# Substitutions at a minibinder interface

The target is a guanylate cyclase domain-containing protein from Alphaproteobacteria.

Target sequence: MAVILAADVVGFSRLMEVDEERTHAALNTCNSAIAGLVSKHSGRIFAIAGDSFLAEFASPVEAMRAAIEFQEDVSGRSFDLPEGLQMRFRIGINLGDVIVDGGNLFGDGVNVAVRLEALAEPGGICLSSAVYEQVADSDVKPAANPIKDRPPFRFEVGHRSDQRPASFRH

Starting binder sequence: MKKRRKLRRVLFILLFLYQKDGIWHIRLLELEAEAEVDEDDDDVVISDEIEDRIYEKVAEFQKKNPGARLKYPKYIRR

Predicted starting complex, target first:
């Protein structure tokens, strides 16, 4: 059993057709960011092919945190791409059986992660039910109806705690 | 000592968790706004106008994705 994260760039061939040099530079920036985040969360990148990455993690929680932090990092960046183009990743995360061959992993656990990646929205993450069940804890409260019942928000200032009152005025 | 605040362009990131067609999704939506930022600690002042815009974006997303849950907004100074 392994936790597998699969990611690629949405529309990468199109970006390369528009401006290969700038697209490659943007990809390199993102590759550096994901490498740091995977390492931060005790994961290992075991395959890179063009714009695609495969990584393994020790736990579903660490994989989900790495994925969320990566998507947030990419959202905050201004890439030097022509015509207002942006680089967006889609990510899939699965917990499943793998076959270990040297430094590589393959099998159904990897294939399912790749399929989940393909189903994700640009800038989004898809989780298998097995991953969701491992990361679904009591710390996350469901939001009430935001039109009628304005729930308190928790706000994050980069690295800082929320300073706003919990309730909103109607 | 007085708080020192300046208007800055801020990117709010709204993180949603939801299930669609049996698959669990995490989606990040972006809301760009001008907000007062405390220059000493980078705290962002969330005005009533910004709160209303956040609620409108949450409501719009939840209408299209019933059961979606907002985990938190974050913000990034641009």

All structures and binding effects described here, however plausible, are computed rather than measured.

## The binder's strand 2 and its surroundings

Trial 1 makes G22P and Q62T, and ranks far below the starting design, our first reference. The binder's Gly22, in the loop before strand 2, only grazes the target's Ser129, and Gln62 has no lasting contact. The variant cannot be placed reliably. Proline may forbid a backbone shape that glycine allows, though neither substitution is tested alone.

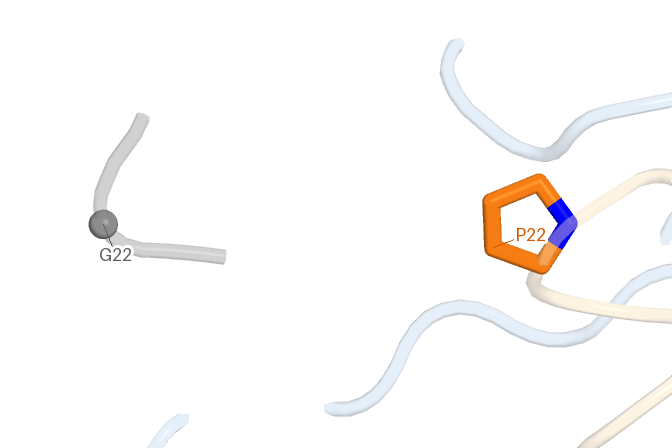
G22P is overlaid on the reference pose, old side chain gray and new orange; target residues, blue in close-ups, are too distant to appear. The close-ups each come from a single predicted structure, whose polar contacts are dashed; some don't hold up in repeat predictions, and the text doesn't count them.

In trial 2, I26F with Y72H is predicted to be tolerated, leaving the reference unchanged. The binder's Ile26 sits against the target's Met64, Ile68 and Ile125, with a backbone hydrogen bond to Ile125. Phe26 keeps all this and reaches Leu127, so this hydrophobic patch seems to have room for a ring. His72, replacing an unengaged tyrosine, brushes the target's Glu156. The binder also moves and gains contacts with the target's Phe79 and Asp80, without net benefit.

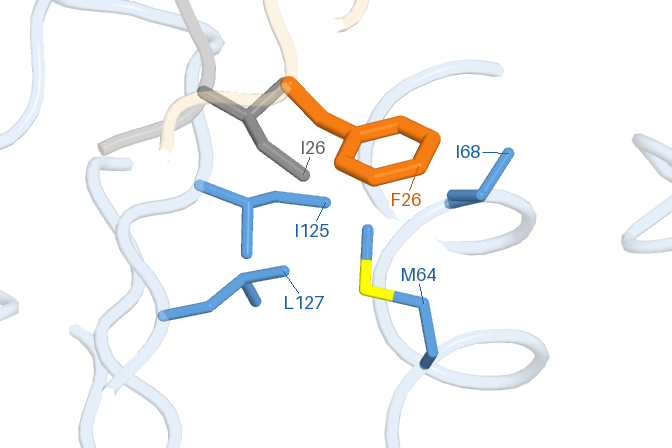
I26F is shown with the target's Met64, Ile68, Ile125 and Leu127.

Trial 3, E51F with K74Y, ranks level with the reference and is not kept. As the binder repositions, its residue 51 trades the target's Phe168 for Arg150 and Arg164. Lys74's salt bridge to the target's Glu72 gives way to a tyrosine resting on Pro142. Either the bridge is dispensable or the new contacts compensate.

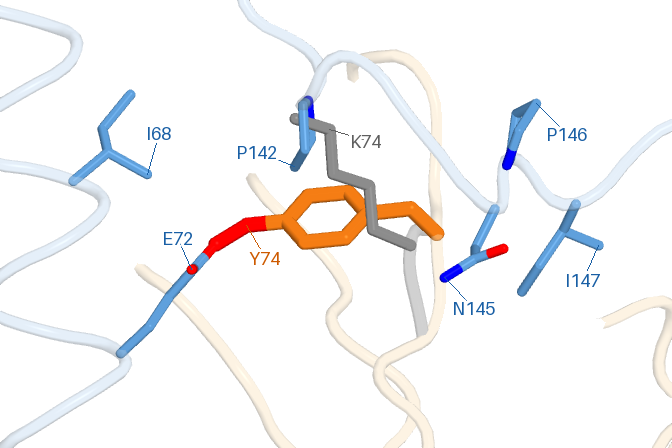
K74Y is shown near the target's Ile68, Glu72 and Pro142, with the old binder overlaid on the new pose.

Trial 4 combines I26A and E51I, and is predicted to be severely damaging. No dependable complex emerges. Alanine is probably too short to cover the target's Met64, Ile68 and Ile125 as isoleucine does, although replacing the binder's Glu51, beside the target's Phe168, may contribute.

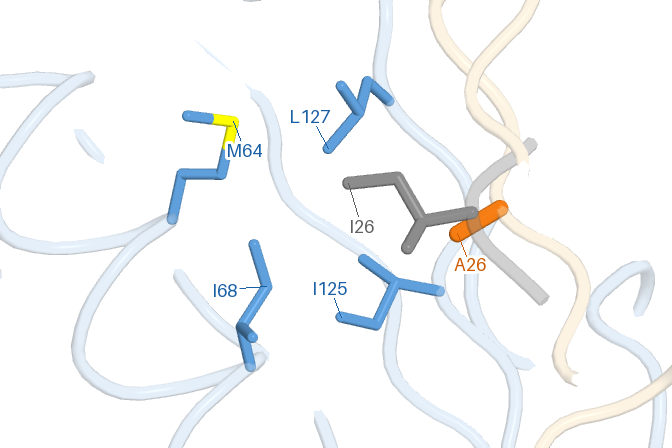
I26A is overlaid on the reference pose beside the target's Met64, Ile68, Ile125 and Leu127.

With G22L and K74R in trial 5, predicted affinity falls sharply, and the binder's placement is again uncertain. Arginine retains the positive charge that pairs with the target's Glu72, so suspicion falls on the loss of the flexible glycine, as in trial 1. An effect of arginine cannot be excluded.

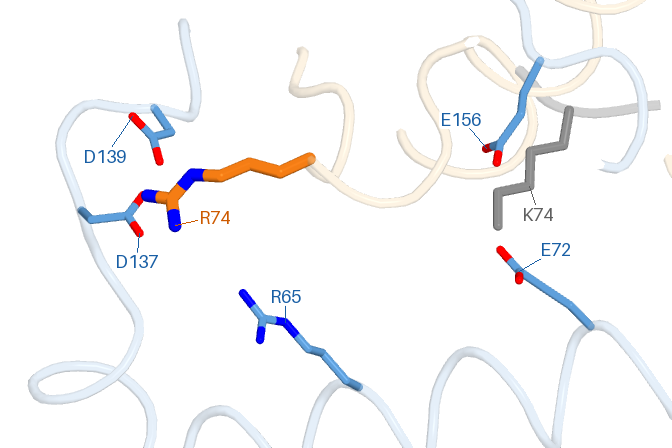
K74R is overlaid on the reference pose near the target's Arg65, Glu72, Asp137, Asp139 and Glu156.

## The binder's helix and strand 3

Trial 6 introduces D52E and V58I, which are predicted to be tolerated but are not retained. Each adds a carbon to a helix side chain while preserving its character. Although the binder shifts, neither position steadily touches the target before or after.

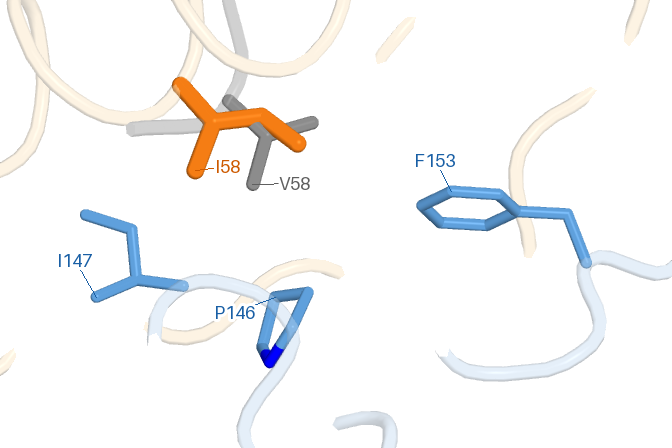
V58I is shown with the target's Pro146, Ile147 and Phe153.

Trial 7, Y72N with R77V, is predicted to be advantageous and becomes the reference. Neither original residue holds the target; afterwards, Asn72 only skims the target's Asp139 and Val77 remains unengaged. Elsewhere, the repositioned binder forms a salt bridge from Arg9 to the target's Asp80, and lays Leu11 and Glu32 against the target's Phe79. This added charge pairing and burial may help, but similar contacts bring no net gain in trial 2, so the explanation is incomplete.

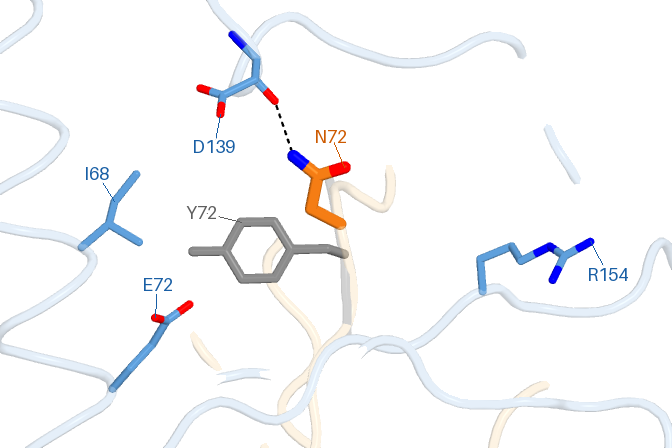
Y72N is shown with the target's Ile68, Glu72, Asp139 and Arg154.

In trial 8, L14Y and K71T leave predicted affinity about the same, and the reference stands. The binder's residue 14 is at the fringe of the target's Phe155 either way. Lys71 lies along the target's Asp139 and Val140, hydrogen bonding to the Asp139 backbone, whereas the shorter Thr71 meets Pro142 in an altered pose. The lysine's contacts appear replaceable.

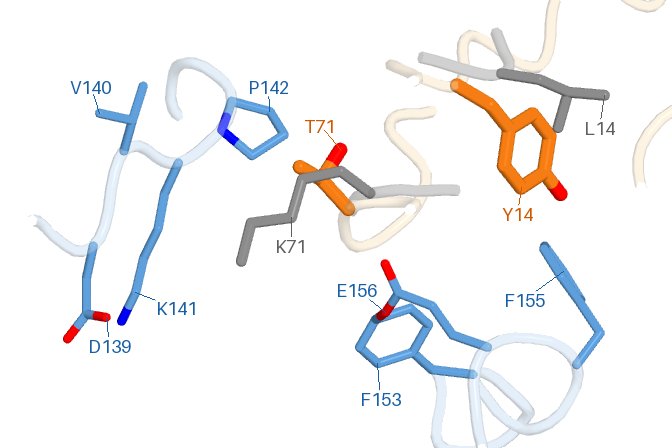
K71T and L14Y are shown with target residues including Asp139, Val140, Pro142 and Phe155.

Trial 9 makes E51Q and R69L, ranks about equal and is not adopted. The binder's residue 51 makes only glancing contacts in either form. Its residue 69 moves from the target's Pro142 and Ala143 to Val140 and Pro142, nonpolar surfaces that leucine may cover as well as arginine's hydrocarbon stem does.

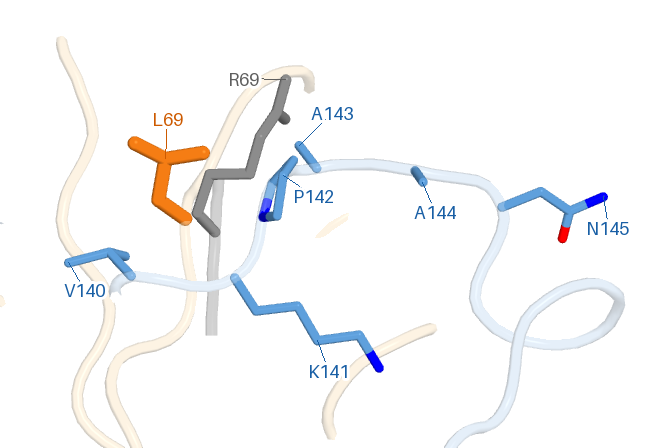
R69L is shown beside the target's Val140 through Asn145.

## Along the binder's sheet

Trial 10, L28S with K74R, is predicted to destabilize the complex. The binder's Leu28 leans on Gln71 and Glu72 of a target helix, while the small, polar Ser28 merely brushes Gly123. Arg74 meets the target's Pro142, giving up lysine's contact with Glu156 and salt bridge to Glu72. The binder shifts, separating its Ile46 and Arg78 from the target's Phe155 and Asp80, respectively. Either substitution could be responsible.

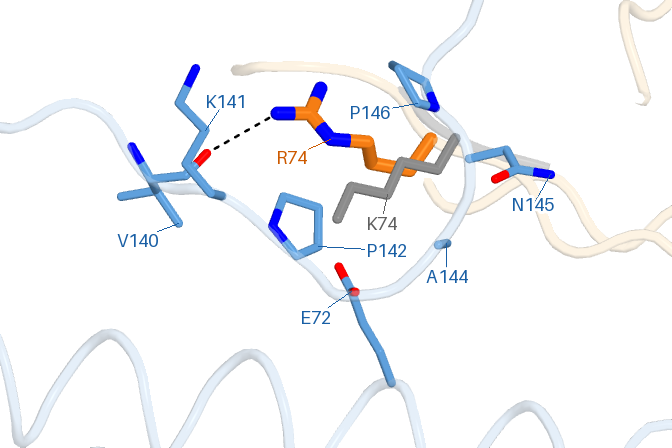
K74R is shown with target residues including Glu72, Val140 and Pro142.

L28Y and Y75T, in trial 11, make the design less likely to bind, by the model. Tyr28 keeps the target's Gln71 but loses Glu72, and the binder's Ile26 parts from the target's Ile68. Thr75 preserves backbone hydrogen bonds to the target's Glu156 and Gly158 and contact with Phe155, but loses Val157. Together with trial 10, this suggests that leucine fits position 28 better than a smaller or bulkier polar residue, though neither trial isolates it.

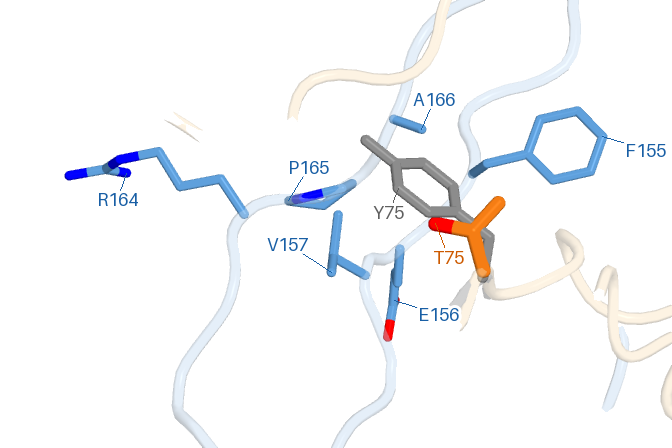
Y75T is shown with target residues including Phe155, Glu156 and Val157.

Trial 12 pairs A59E with P73V, and predicted affinity rises, so both join the reference. The binder's residue 59 has no steady partner in either form. Pro73 touches the target's Phe153 and Phe155 and makes a backbone hydrogen bond with Glu156; in the adjusted pose, Val73 retains only Phe153. These contacts do not explain the gain. Valine generally suits a strand better than proline, so the benefit may lie in the binder's own fold.

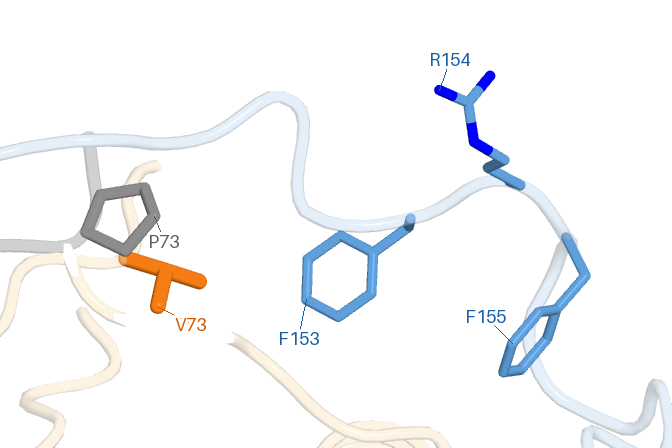
P73V is shown with the target's Phe153, Arg154 and Phe155.

Trial 13, I13E with I26R, ranks far lower and yields no trustworthy bound arrangement. The binder's Ile13 lies at the edge of the target's Glu72 and Ser75, where glutamate could meet charge repulsion. Arg26 would bring a charge into the hydrophobic target patch that Ile26 covers. Burying that charge is plausibly costly, consistent with the pattern for phenylalanine and alanine here.

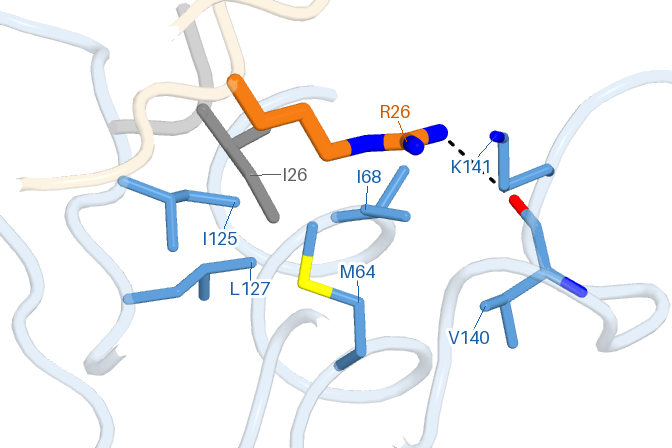
I26R is shown with target residues including Met64, Ile68, Ile125 and Leu127.

In trial 14, F16Q and Y75V are predicted to be damaging. Neither position steadily engages the target in the current reference. Val75 gains the target's Val157 and a backbone hydrogen bond with Glu156, while Gln16 stays unengaged. The binder moves, adding a hydrogen bond from Tyr18 to the target's Glu121, but losing Arg9's bond to Phe79 and Ile23's contact with Leu119. At the target's Ser75, Leu28 takes over from Leu11. This mixed exchange gives no clear cause; losing Phe16 might also weaken the binder's fold.

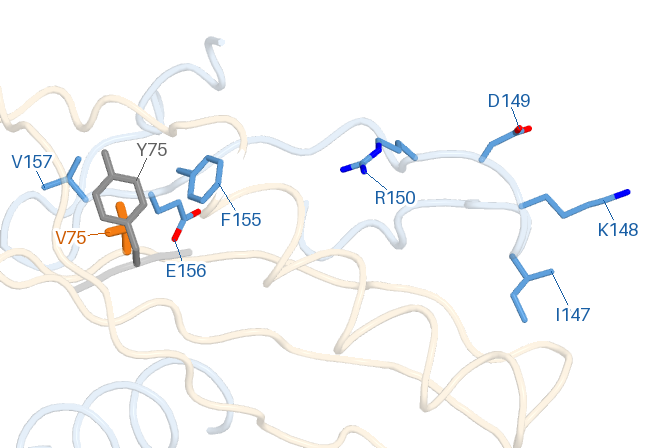
Y75V is shown with target residues including Phe155, Glu156 and Val157.

## The two ends of the binder's strand 2

Trial 15, W24F with E59K, is predicted to be neutral and is not carried forward. Like Trp24, Phe24 rests against the target's Tyr132 and shares a backbone hydrogen bond with Leu127; it also reaches Ser129. A smaller aromatic ring thus seems sufficient. The binder's residue 59 remains unengaged, while a shift brings Ile54 onto the target's Phe155 and takes Tyr55 off Phe153.

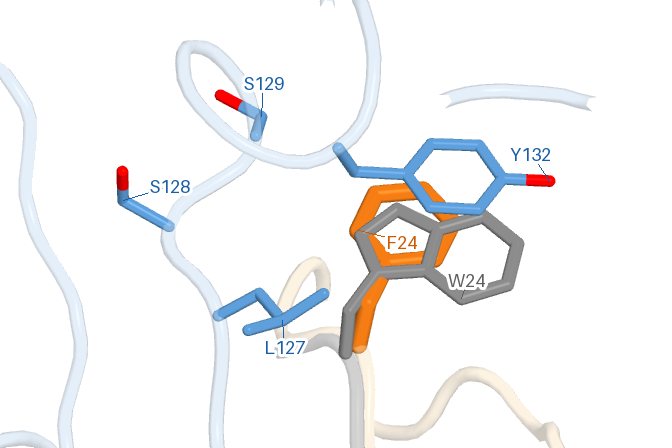
W24F is shown with the target's Leu127, Ser128, Ser129 and Tyr132.

Trial 16 makes E30R and E32D, and ranks lower. The binder's Glu30 hydrogen bonds to the target's Ser75 and forms a salt bridge with Arg88. Arg30 instead lies against Ser75 and Phe79 and bonds to Gln86. The shortened Asp32 still touches the target's Phe79, but the binder's Arg9 loses Phe79 and its Leu11 loses Ser75. New contacts with the target's Pro142 and Phe153 apparently fail to compensate. Charge reversal near Arg88 is a likely cause, though not an isolated one.

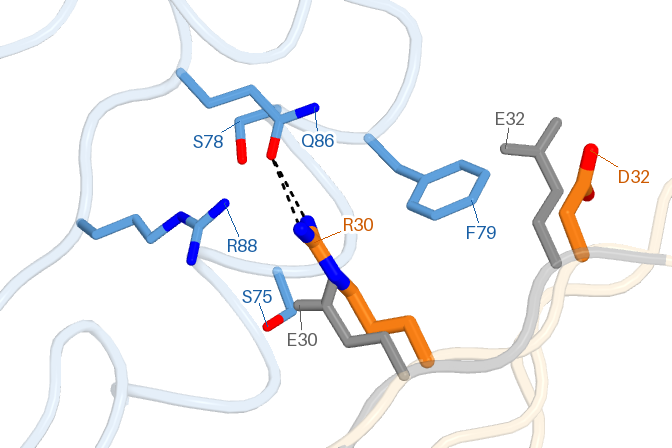
E30R and E32D are shown with the target's Ser75, Ser78, Phe79, Gln86 and Arg88.

## The interface as a whole

The best design comes from trial 12. It carries A59E, Y72N, P73V and R77V, and ranks far above the start.

Final binder sequence: MKKRRKLRRVLFILLFLYQKDGIWHIRLLELEAEAEVDEDDDDVVISDEIEDRIYEKVEEFQKKNPGARLKNVKYIVR

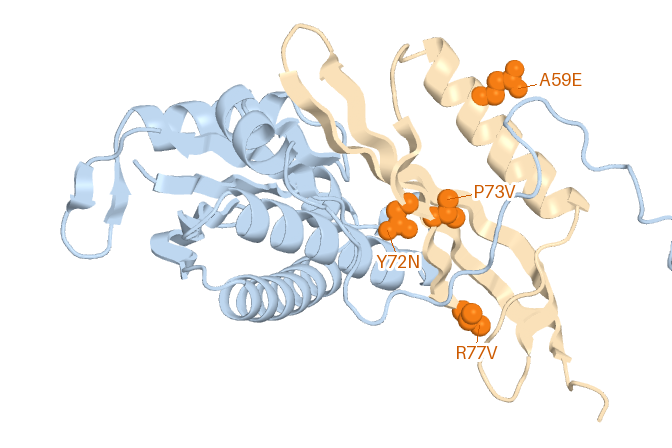
The final complex is shown with the target pale blue, the binder pale orange and side chains that differ from the start as orange spheres.

The predictions favor a binder whose strand 2 pairs with the target's backbone at Ile125 and Leu127. Along that strand, they favor an aromatic residue at 24 against the target's Tyr132, a substantial hydrophobic residue at 26 against Met64 and Ile68, leucine at 28 against Gln71 and Glu72, and glutamate at 30 facing Arg88.

Around this core, the binder's Arg9, Leu11, Glu32 and Arg78 gather at the target's Phe79, with both arginines pairing with Asp80. The binder's Ile54, Tyr55 and Val73 offer nonpolar surface to the target's Phe153. Binder positions 51, 69 and 71 appear more permissive.

Because the substitutions come in pairs, the cautions are inferences. The predictions argue against replacing the binder's Gly22, placing a tiny or charged residue at 26, exchanging Leu28 for serine or tyrosine, and reversing the charge at 30.